A nanobody against prephenate dehydratase

A phenylalanine on a strand of prephenate dehydratase from Lactobacillaceae lay at the centre of this site, where the CDR2 and CDR3 loops of a designed nanobody met. Nothing was measured experimentally: all structures and binding effects were computed predictions.

Target sequence: MQIHTLGPKTTDSYNAYQYACQHLEGVRKYDVSLHPSFQDIYAKLDQYHGDLFLVPVAYRNSDGTNWTDNNLIFGQQLSIVNCFHLPLRTMVLVQNKNCQNGRSIIHPSTIGILNNCLPTIDTQKIKFVTSKPLALSTFLEQHFQFGIFSYGDFEPHDTDQYQILTRLNPHMIWCLYQIK

Starting nanobody: QVQLQESGGGTVQPGGSLKLSCSAAPEIRRRSNGMGWFRQAPGQEREFVAGILFIYGIMYYADSVKGRFTISRDNAMNAVYLQMNSVKAEDTAVYYCAADGFNIFSSEEEDYKYWGQGTQVTVSS

Computed backbone of the complex, before any changes:
């Protein structure tokens, strides 16, 4: 029997799985199965009868379908057996002091953080990426003045070059399904 | 191969309005995070006009068109629109619809992998 969620082990989903193992009765008996996307899990529910499925309530697919849409679409295949909240990993807004080009690299979900902290940002100079790890790797490999990503993933060698402008630990609500 | 098709171009008087449409092949829609409009006037480089990021409905505009142009999307029709209001002579250009290729969406031309053939907009008195 398995519990399905988003991988790799560096994701907030994996952290939520570990929390569920420690605090929710019966979860530890399930072996974790890490998937490349939640969409991959939803597409294969017929293969996972009797398993658990862990997904954030804020989930939204690239086609715009969200957790609510999927809960209704798959309502005959899924039973909600628990919900809990956890802080996400600390996110940081970082400035590269060696770069004055006004360019920002972020995941779209963090646009509110960027605008609140830097209200005069040039919105034409924002690049959006599909994941927070990709925001960090792109920030380090290309020339961006600002970026938003997870603090624990940000390990710069030159602390004179980079400045953390703000830190956040927003909470996420997690839904634990039984797959019927 | 033509995977994006623009329509709605034409002649319009200064101060008038025009609505451009862009339809995308289903595979472009599934693989793209967003779509945008660019324009090119004779003798000039192609410039960003407006973009829409599908998953969060984030819309952004070049400063030259803010408050006059509106980008929108019809989820059911797989179409993206550019509503052009209060048009000016400097809006005369060929307008191109574009879609990003993968993981990156921006106002930068090089981040767009798929392009339409363009539609002419002429603002004349």
């Amino acid at each position: 029997m398995q519990i399905h969620t988003l991988g790799p082990k560096t994701t907030d989903s994996y952290n939520a799985y570990q929390y569920a193992c420690q605090h929710l009765e019966g979860v530890r008996k399930y072996d974790v199965s890490l998937h490349p996307s939640f969409q991959d899990i939803y597409a294969k529910l017929d293969q996972y009868h009797g398993d658990l499925f862990l997904v954030p309530v804020a989930y939204r697919n690239s086609d715009g379908t969200n957790w609510t849409d999927n809960n209704l679409i798959f309502g005959q295949q899924l039973s909600i057996v628990n919900c809990f909240h956890l802080p996400l990993r600390t996110m940081v807004l970082v400035q590269n002091k060696n770069c004055q080009n006004g360019r920002s690299i972020i995941h779209p979900s963090t646009i509110g953080i960027l605008n609140n902290c830097l209200p005069t940002i040039d919105t034409q100079k924002i690049k959006f990426v599909t994941s927070k790890p990709l925001a960090l790797s792109t920030f380090l490999e290309q020339h961006f003045q600002f970026g938003i990503f997870s603090y624990g993933d940000f390990e710069p060698h030159d602390t004179d070059q980079y400045q953390i402008l703000t830190r956040l630990n927003p909470h996420m609500i997690w839904c634990l399904y039984q797959i019927k | 191969q033509v995977q994006l098709q623009e329509s709605g171009g034409g002649t319009v008087q200064p101060g008038g309005s025009l609505k451009l449409s862009c339809s995308a092949a289903p595979e472009i829609r599934r693989r793209s995070n967003g779509m945008g409009w660019f324009r090119q006037a004779p003798g000039q480089e192609r410039e960003f006009v407006a973009g829409i990021l599908f998953i969060y409905g984030i819309m952004y505009y070049a400063d030259s068109v803010k408050g006059r142009f509106t980008i929108s999307r019809d989820n059911a029709m797989n179409a993206v629109y550019l509503q052009m209001n209060s048009v000016k002579a400097e809006d005369t250009a060929v307008y191109y619809c574009a879609a990003d290729g993968f993981n990156i969406f921006s106002s930068e031309e090089e981040d767009y992998k798929y392009w339409g053939q363009g539609t002419q907009v002429t603002v004349s008195s």

Residues are numbered sequentially along each chain, not by an antibody scheme. At the start, binder L53, I58, Y60 and F105 surrounded that phenylalanine, target F128. CDR3 paired its backbone with target F128 and T130, while its acidic side chains formed salt bridges with target R103 and K127.

(1) The CDR3 variant N103H/S107N/E108P ranked worse than the starting design. Binder N103 had hydrogen-bonded to target T130, S107 had bonded to the backbone of target Q124, and E108 had paired with target R103 and K127. The variant could not be placed reliably. Proline removed a complementary charge and may have distorted the loop, but its effect was not isolated.

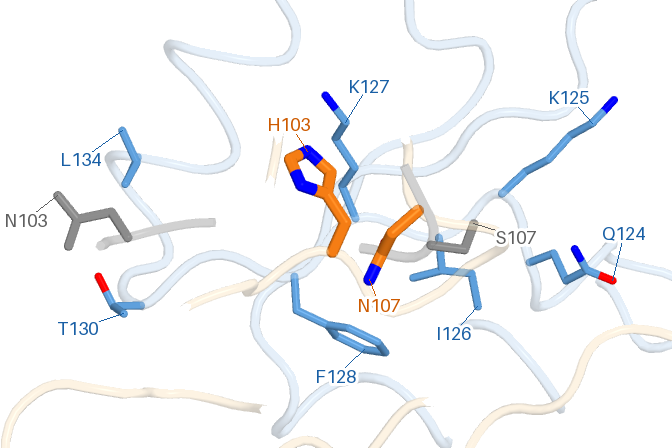
N103H and S107N laid onto the earlier pose near target Q124 and T130, with old side chains gray, new ones orange and target residues blue. Dashes in these pictures mark polar contacts in a single prediction; the text follows the consensus of the predictions, so the two can differ.

(2) N33T/L53N/N103I was also predicted to bind worse. Binder N33 in CDR1 had only grazed target T130, whereas L53 in CDR2 had rested against target P108 and F128. No dependable binding geometry emerged. Putting a polar amide on that nonpolar patch was one plausible cost among the three mutations.

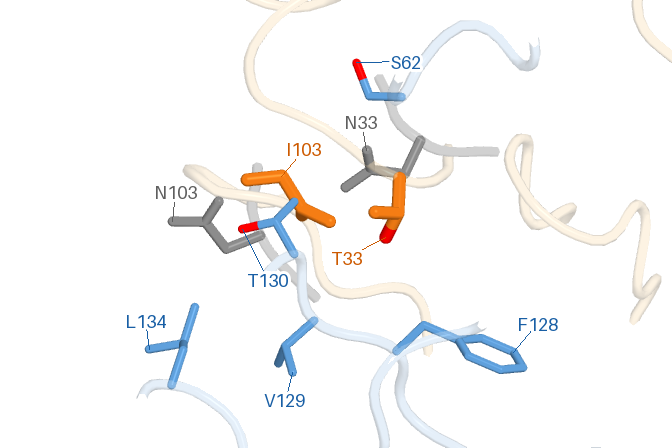
N103I and N33T near target S62, T130 and L134.

(3) S106L alone was expected to hurt. The CDR3 serine had lain against target K127, and with leucine the nanobody's placement became uncertain. The larger, nonpolar side chain may have fitted poorly beside the lysine and its salt bridges.

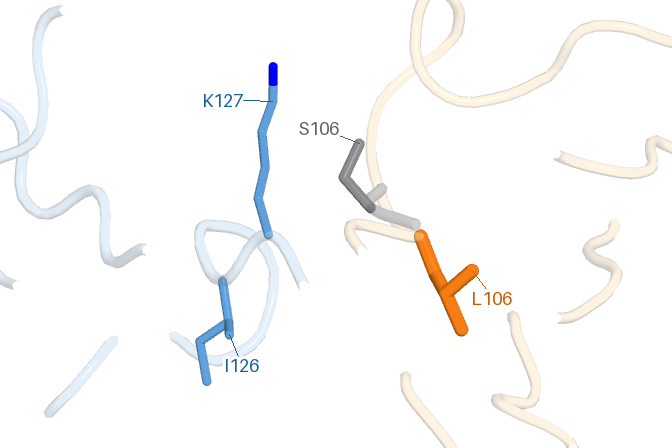
S106L laid onto the earlier pose beside target I126 and K127.

(4) With L53V/I104D/S107Q, the design ranked worse. The mutations shortened the leucine on target P108 and F128, put a charge where isoleucine had touched target K127, and enlarged the serine beside target Q124. Lost nonpolar contact could have contributed, although the new contacts could not be established.

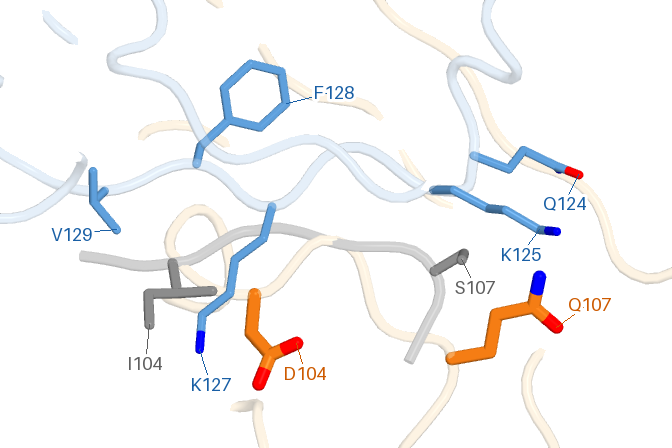
I104D and S107Q near target Q124, K127 and V129.

(5) D111E in CDR3 was predicted to bind worse. The aspartate had formed a salt bridge with target K127; glutamate kept the charge but gave no trustworthy model of the complex. This suggested that side-chain length mattered as well as charge.

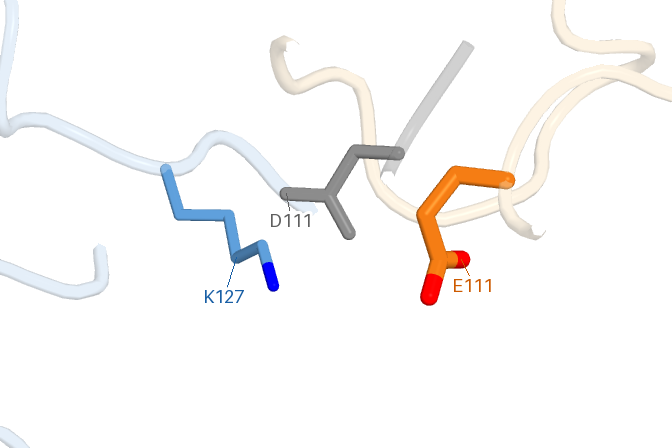
D111E beside target K127.

(6) N103Y/F105Y/S107V ranked worse, leaving the starting design in place. The original residues had run along target T130, F128 and Q124, respectively, each making hydrogen bonds. Added bulk or branching might have disturbed this close approach, but the variant's position was too uncertain to tell.

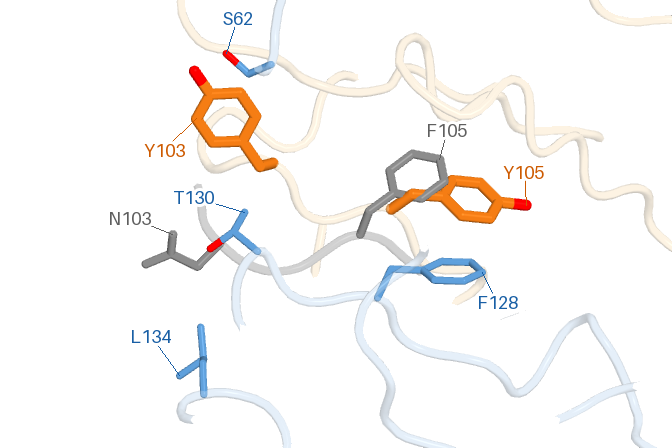
N103Y and F105Y laid onto the earlier pose near target F128, T130 and L134.

(7) The modelled interface improved with N103E, which became the best design so far. Glutamate kept the backbone pairing with target T130 and the contact with target L134, while giving up asparagine's side-chain hydrogen bond to T130. Elsewhere, binder E110 gained a salt bridge with target K127. The lost bond thus appeared dispensable, and the benefit may have come indirectly, through a resettling of CDR3.

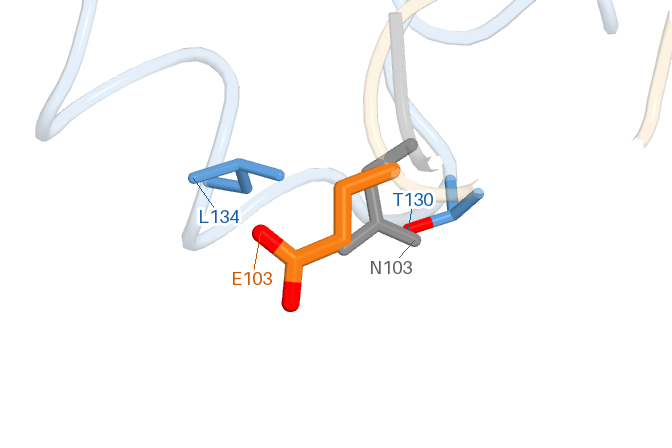
N103E beside target T130 and L134.

(8) Adding I55G in CDR2 was expected to help, and the mutation was carried forward. Isoleucine had leaned on target R60 and S62; glycine instead made a backbone-to-backbone hydrogen bond with S62. Binder Y56 also reached target R60, although binder I58 lost contact with target P108. Removing the side chain probably let the main chain approach this polar loop more closely.

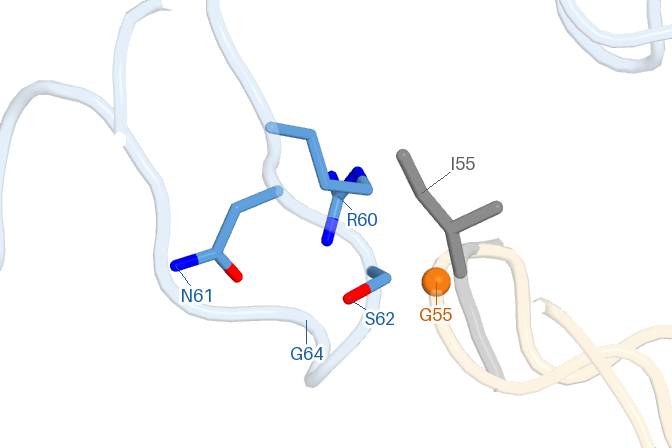
I55G beside target R60, N61, S62 and G64.

(9) N33I/I104V/F105T ranked better again, and all three mutations were kept. Binder I33 settled against target T130, which asparagine had only brushed, and position 104 shifted its contact from target K127 to V129. Threonine at 105 preserved both the backbone bond and the packing with target F128, so an aromatic ring was not required for either. Binder I58 regained target P108, Y60 met target T123, and A62 gained a backbone hydrogen bond to target Q124. Against this, Y60 lost a hydrogen bond to the backbone of target I126, and E103 left target L134. No single mutation could be credited.

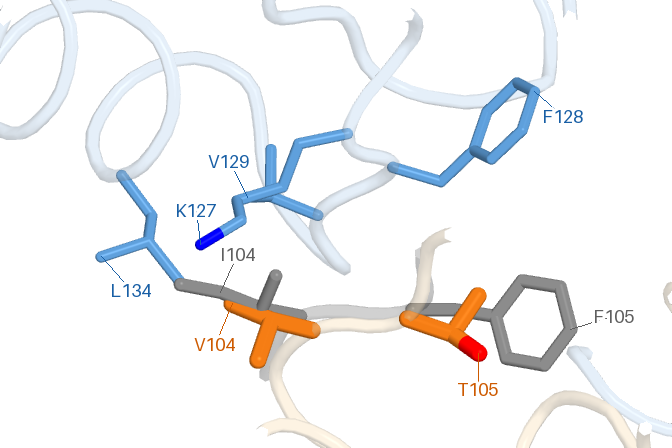
F105T and I104V near target K127, F128 and V129.

(10) K113A left the ranking about the same and was not retained. Neither lysine nor alanine at this CDR3 position made a persistent contact with the target, consistent with the neutral result.

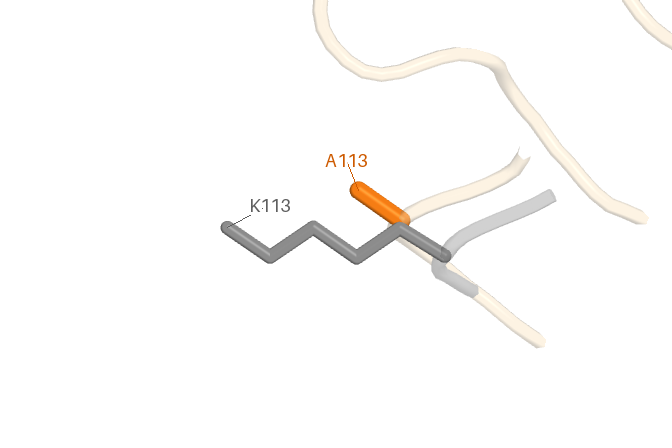
K113A, with no target residue close enough to be drawn.

(11) The modelled interface deteriorated sharply with L53F/Y60R/F102Y. Binder F53 kept target P108 but lost F128. The new arginine still touched F128, exchanged target T123 for Q124, and hydrogen-bonded to the backbone of target I126. Binder Y102 only skimmed target T130, where phenylalanine had packed. Binder I58 also lost target P108, so disruption of the nonpolar cluster was a plausible cause. Relief of a like-charge approach between binder D63 and target D122 did not compensate.

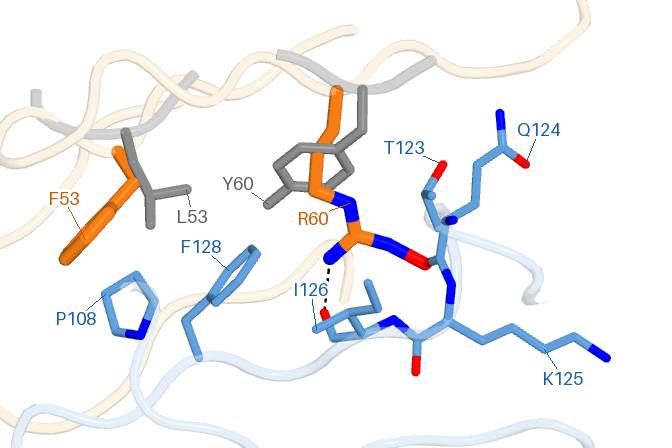
Y60R and L53F near target P108, Q124, I126 and F128.

(12) Y56E/Y60S/V104F was predicted to bind far worse than the best design so far. Binder Y56 had spread across target R60, H107, P108 and S109, Y60 had covered target T123 and F128, and V104 had met target V129. No reliable arrangement was found for the variant. Losing both broad aromatic surfaces was a likely cost, though crowding at 104 could also have contributed.

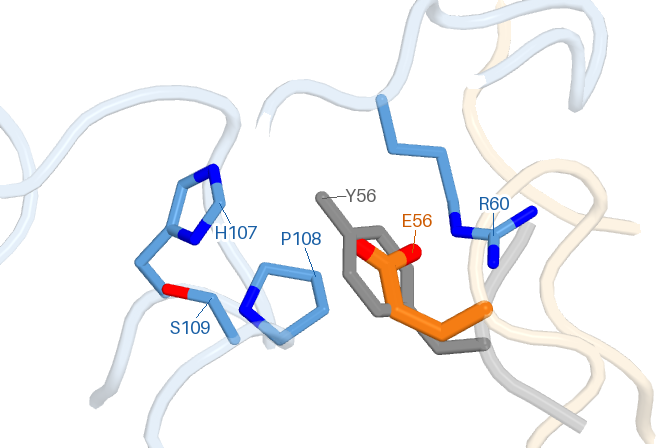
Y56E near target R60, H107, P108 and S109.

(13) Y56V/E103T/D111Y likewise ranked far worse. It removed the same tyrosine from the target P108 region, put a branched residue at the backbone pairing with target T130, and replaced an acid that had bridged to target K127. With the new complex poorly defined, these possible costs could not be separated.

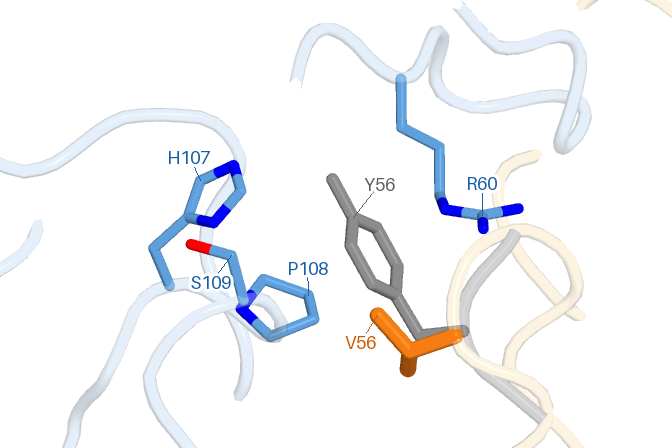
Y56V laid onto the earlier pose near target R60, H107, P108 and S109.

(14) The single mutation T105V was expected to hurt. Valine kept the backbone hydrogen bond with target F128 but no longer packed against it, while binder E103 and V104 gained contacts with target L134 and K127, respectively. Because valine and threonine are similar in shape, the hydroxyl may have helped to seat the residue, although no hydrogen bond from it to the target was seen.

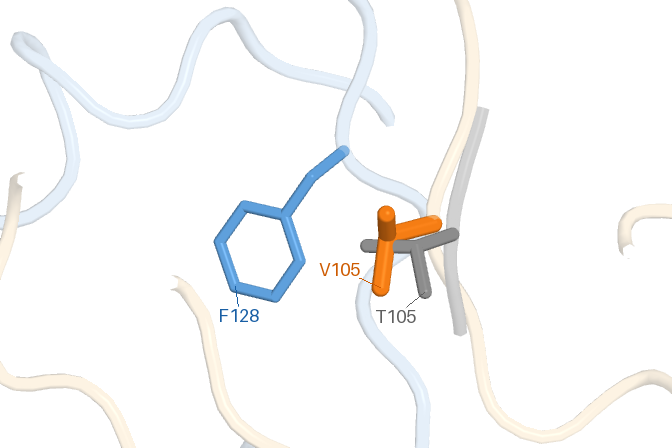
T105V beside target F128.

(15) With R29H/G55W/S107Q, the modelled interface deteriorated greatly. Tryptophan lay against target R60, D63 and G64, but glycine's backbone hydrogen bonds to target R60 and S62 were gone. Binder F48, Y56 and Y60 also lost contact with target Q124, R60 and T123, respectively. Position 29 stayed marginal, and Q107 kept serine's interactions with target Q124. Bulk at 55 was therefore the likeliest cause, though it was not tested alone.

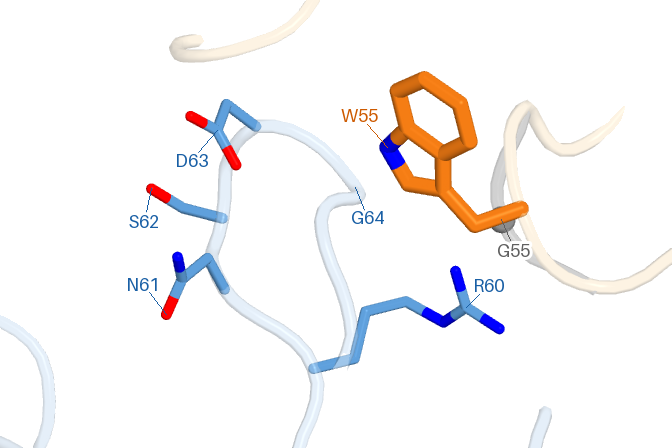
G55W near target R60, S62, D63 and G64.

(16) R29K/M59A/F102G was predicted to bind better and was kept. In CDR1, lysine rested against target D63, which arginine had scarcely reached; the charges were complementary, though no salt bridge was seen. Binder A59 lightly touched target T123, where methionine had made no lasting contact. G102 gave up most of phenylalanine's contact with target T130, and binder A62 lost its bond to target Q124. These mixed changes did not clearly explain the gain.

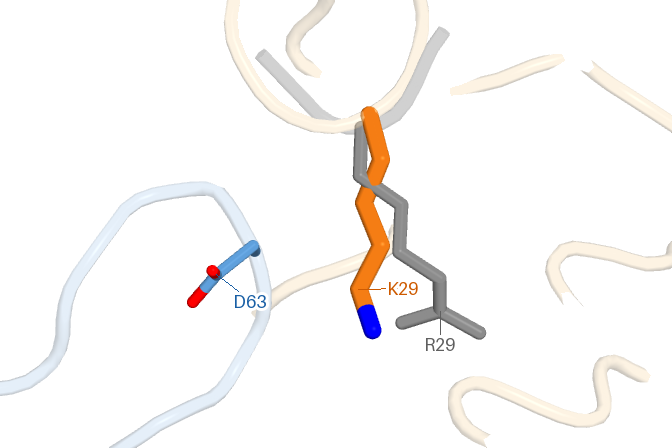
R29K beside target D63.

The last variant was the best overall. It carried R29K/N33I/I55G/M59A/F102G/N103E/I104V/F105T, ranked far better than the start, and had a confidently predicted interface.

Final nanobody: QVQLQESGGGTVQPGGSLKLSCSAAPEIKRRSIGMGWFRQAPGQEREFVAGILFGYGIAYYADSVKGRFTISRDNAMNAVYLQMNSVKAEDTAVYYCAADGGEVTSSEEEDYKYWGQGTQVTVSS

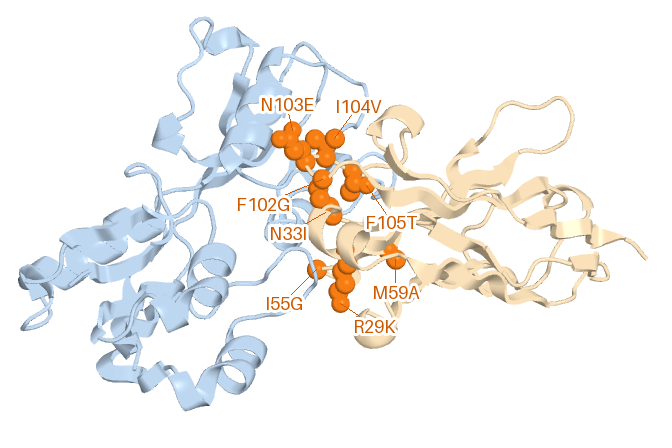
The final complex, with the target pale blue, the binder pale orange and side chains that differ from the start shown as orange spheres.

For this target, the predictions favored a nonpolar and aromatic CDR2 surface: L53 and I58 over target P108 and F128, Y56 across target R60 and H107 to S109, and Y60 between target T123 and F128. They also favored close backbone pairing, with glycine at binder 55 against target S62, glutamate at 103 against T130, and threonine rather than valine at 105 against F128. Binder I33, V104 and K29 added contacts with target T130, V129 and D63, though each was introduced only in combination.

The basic patch of target R103 and K127 was best matched in the models by binder E108 and D111, with a small serine at 106 and with S107 bonding to the backbone of target Q124. Framework K66 paired with target D122, although binder D63 left a like charge nearby. The predictions argued against lengthening D111 or placing leucine at 106 and, less directly, against combinations that put bulk at 55, replaced L53, or stripped away the CDR2 tyrosines or CDR3 acids.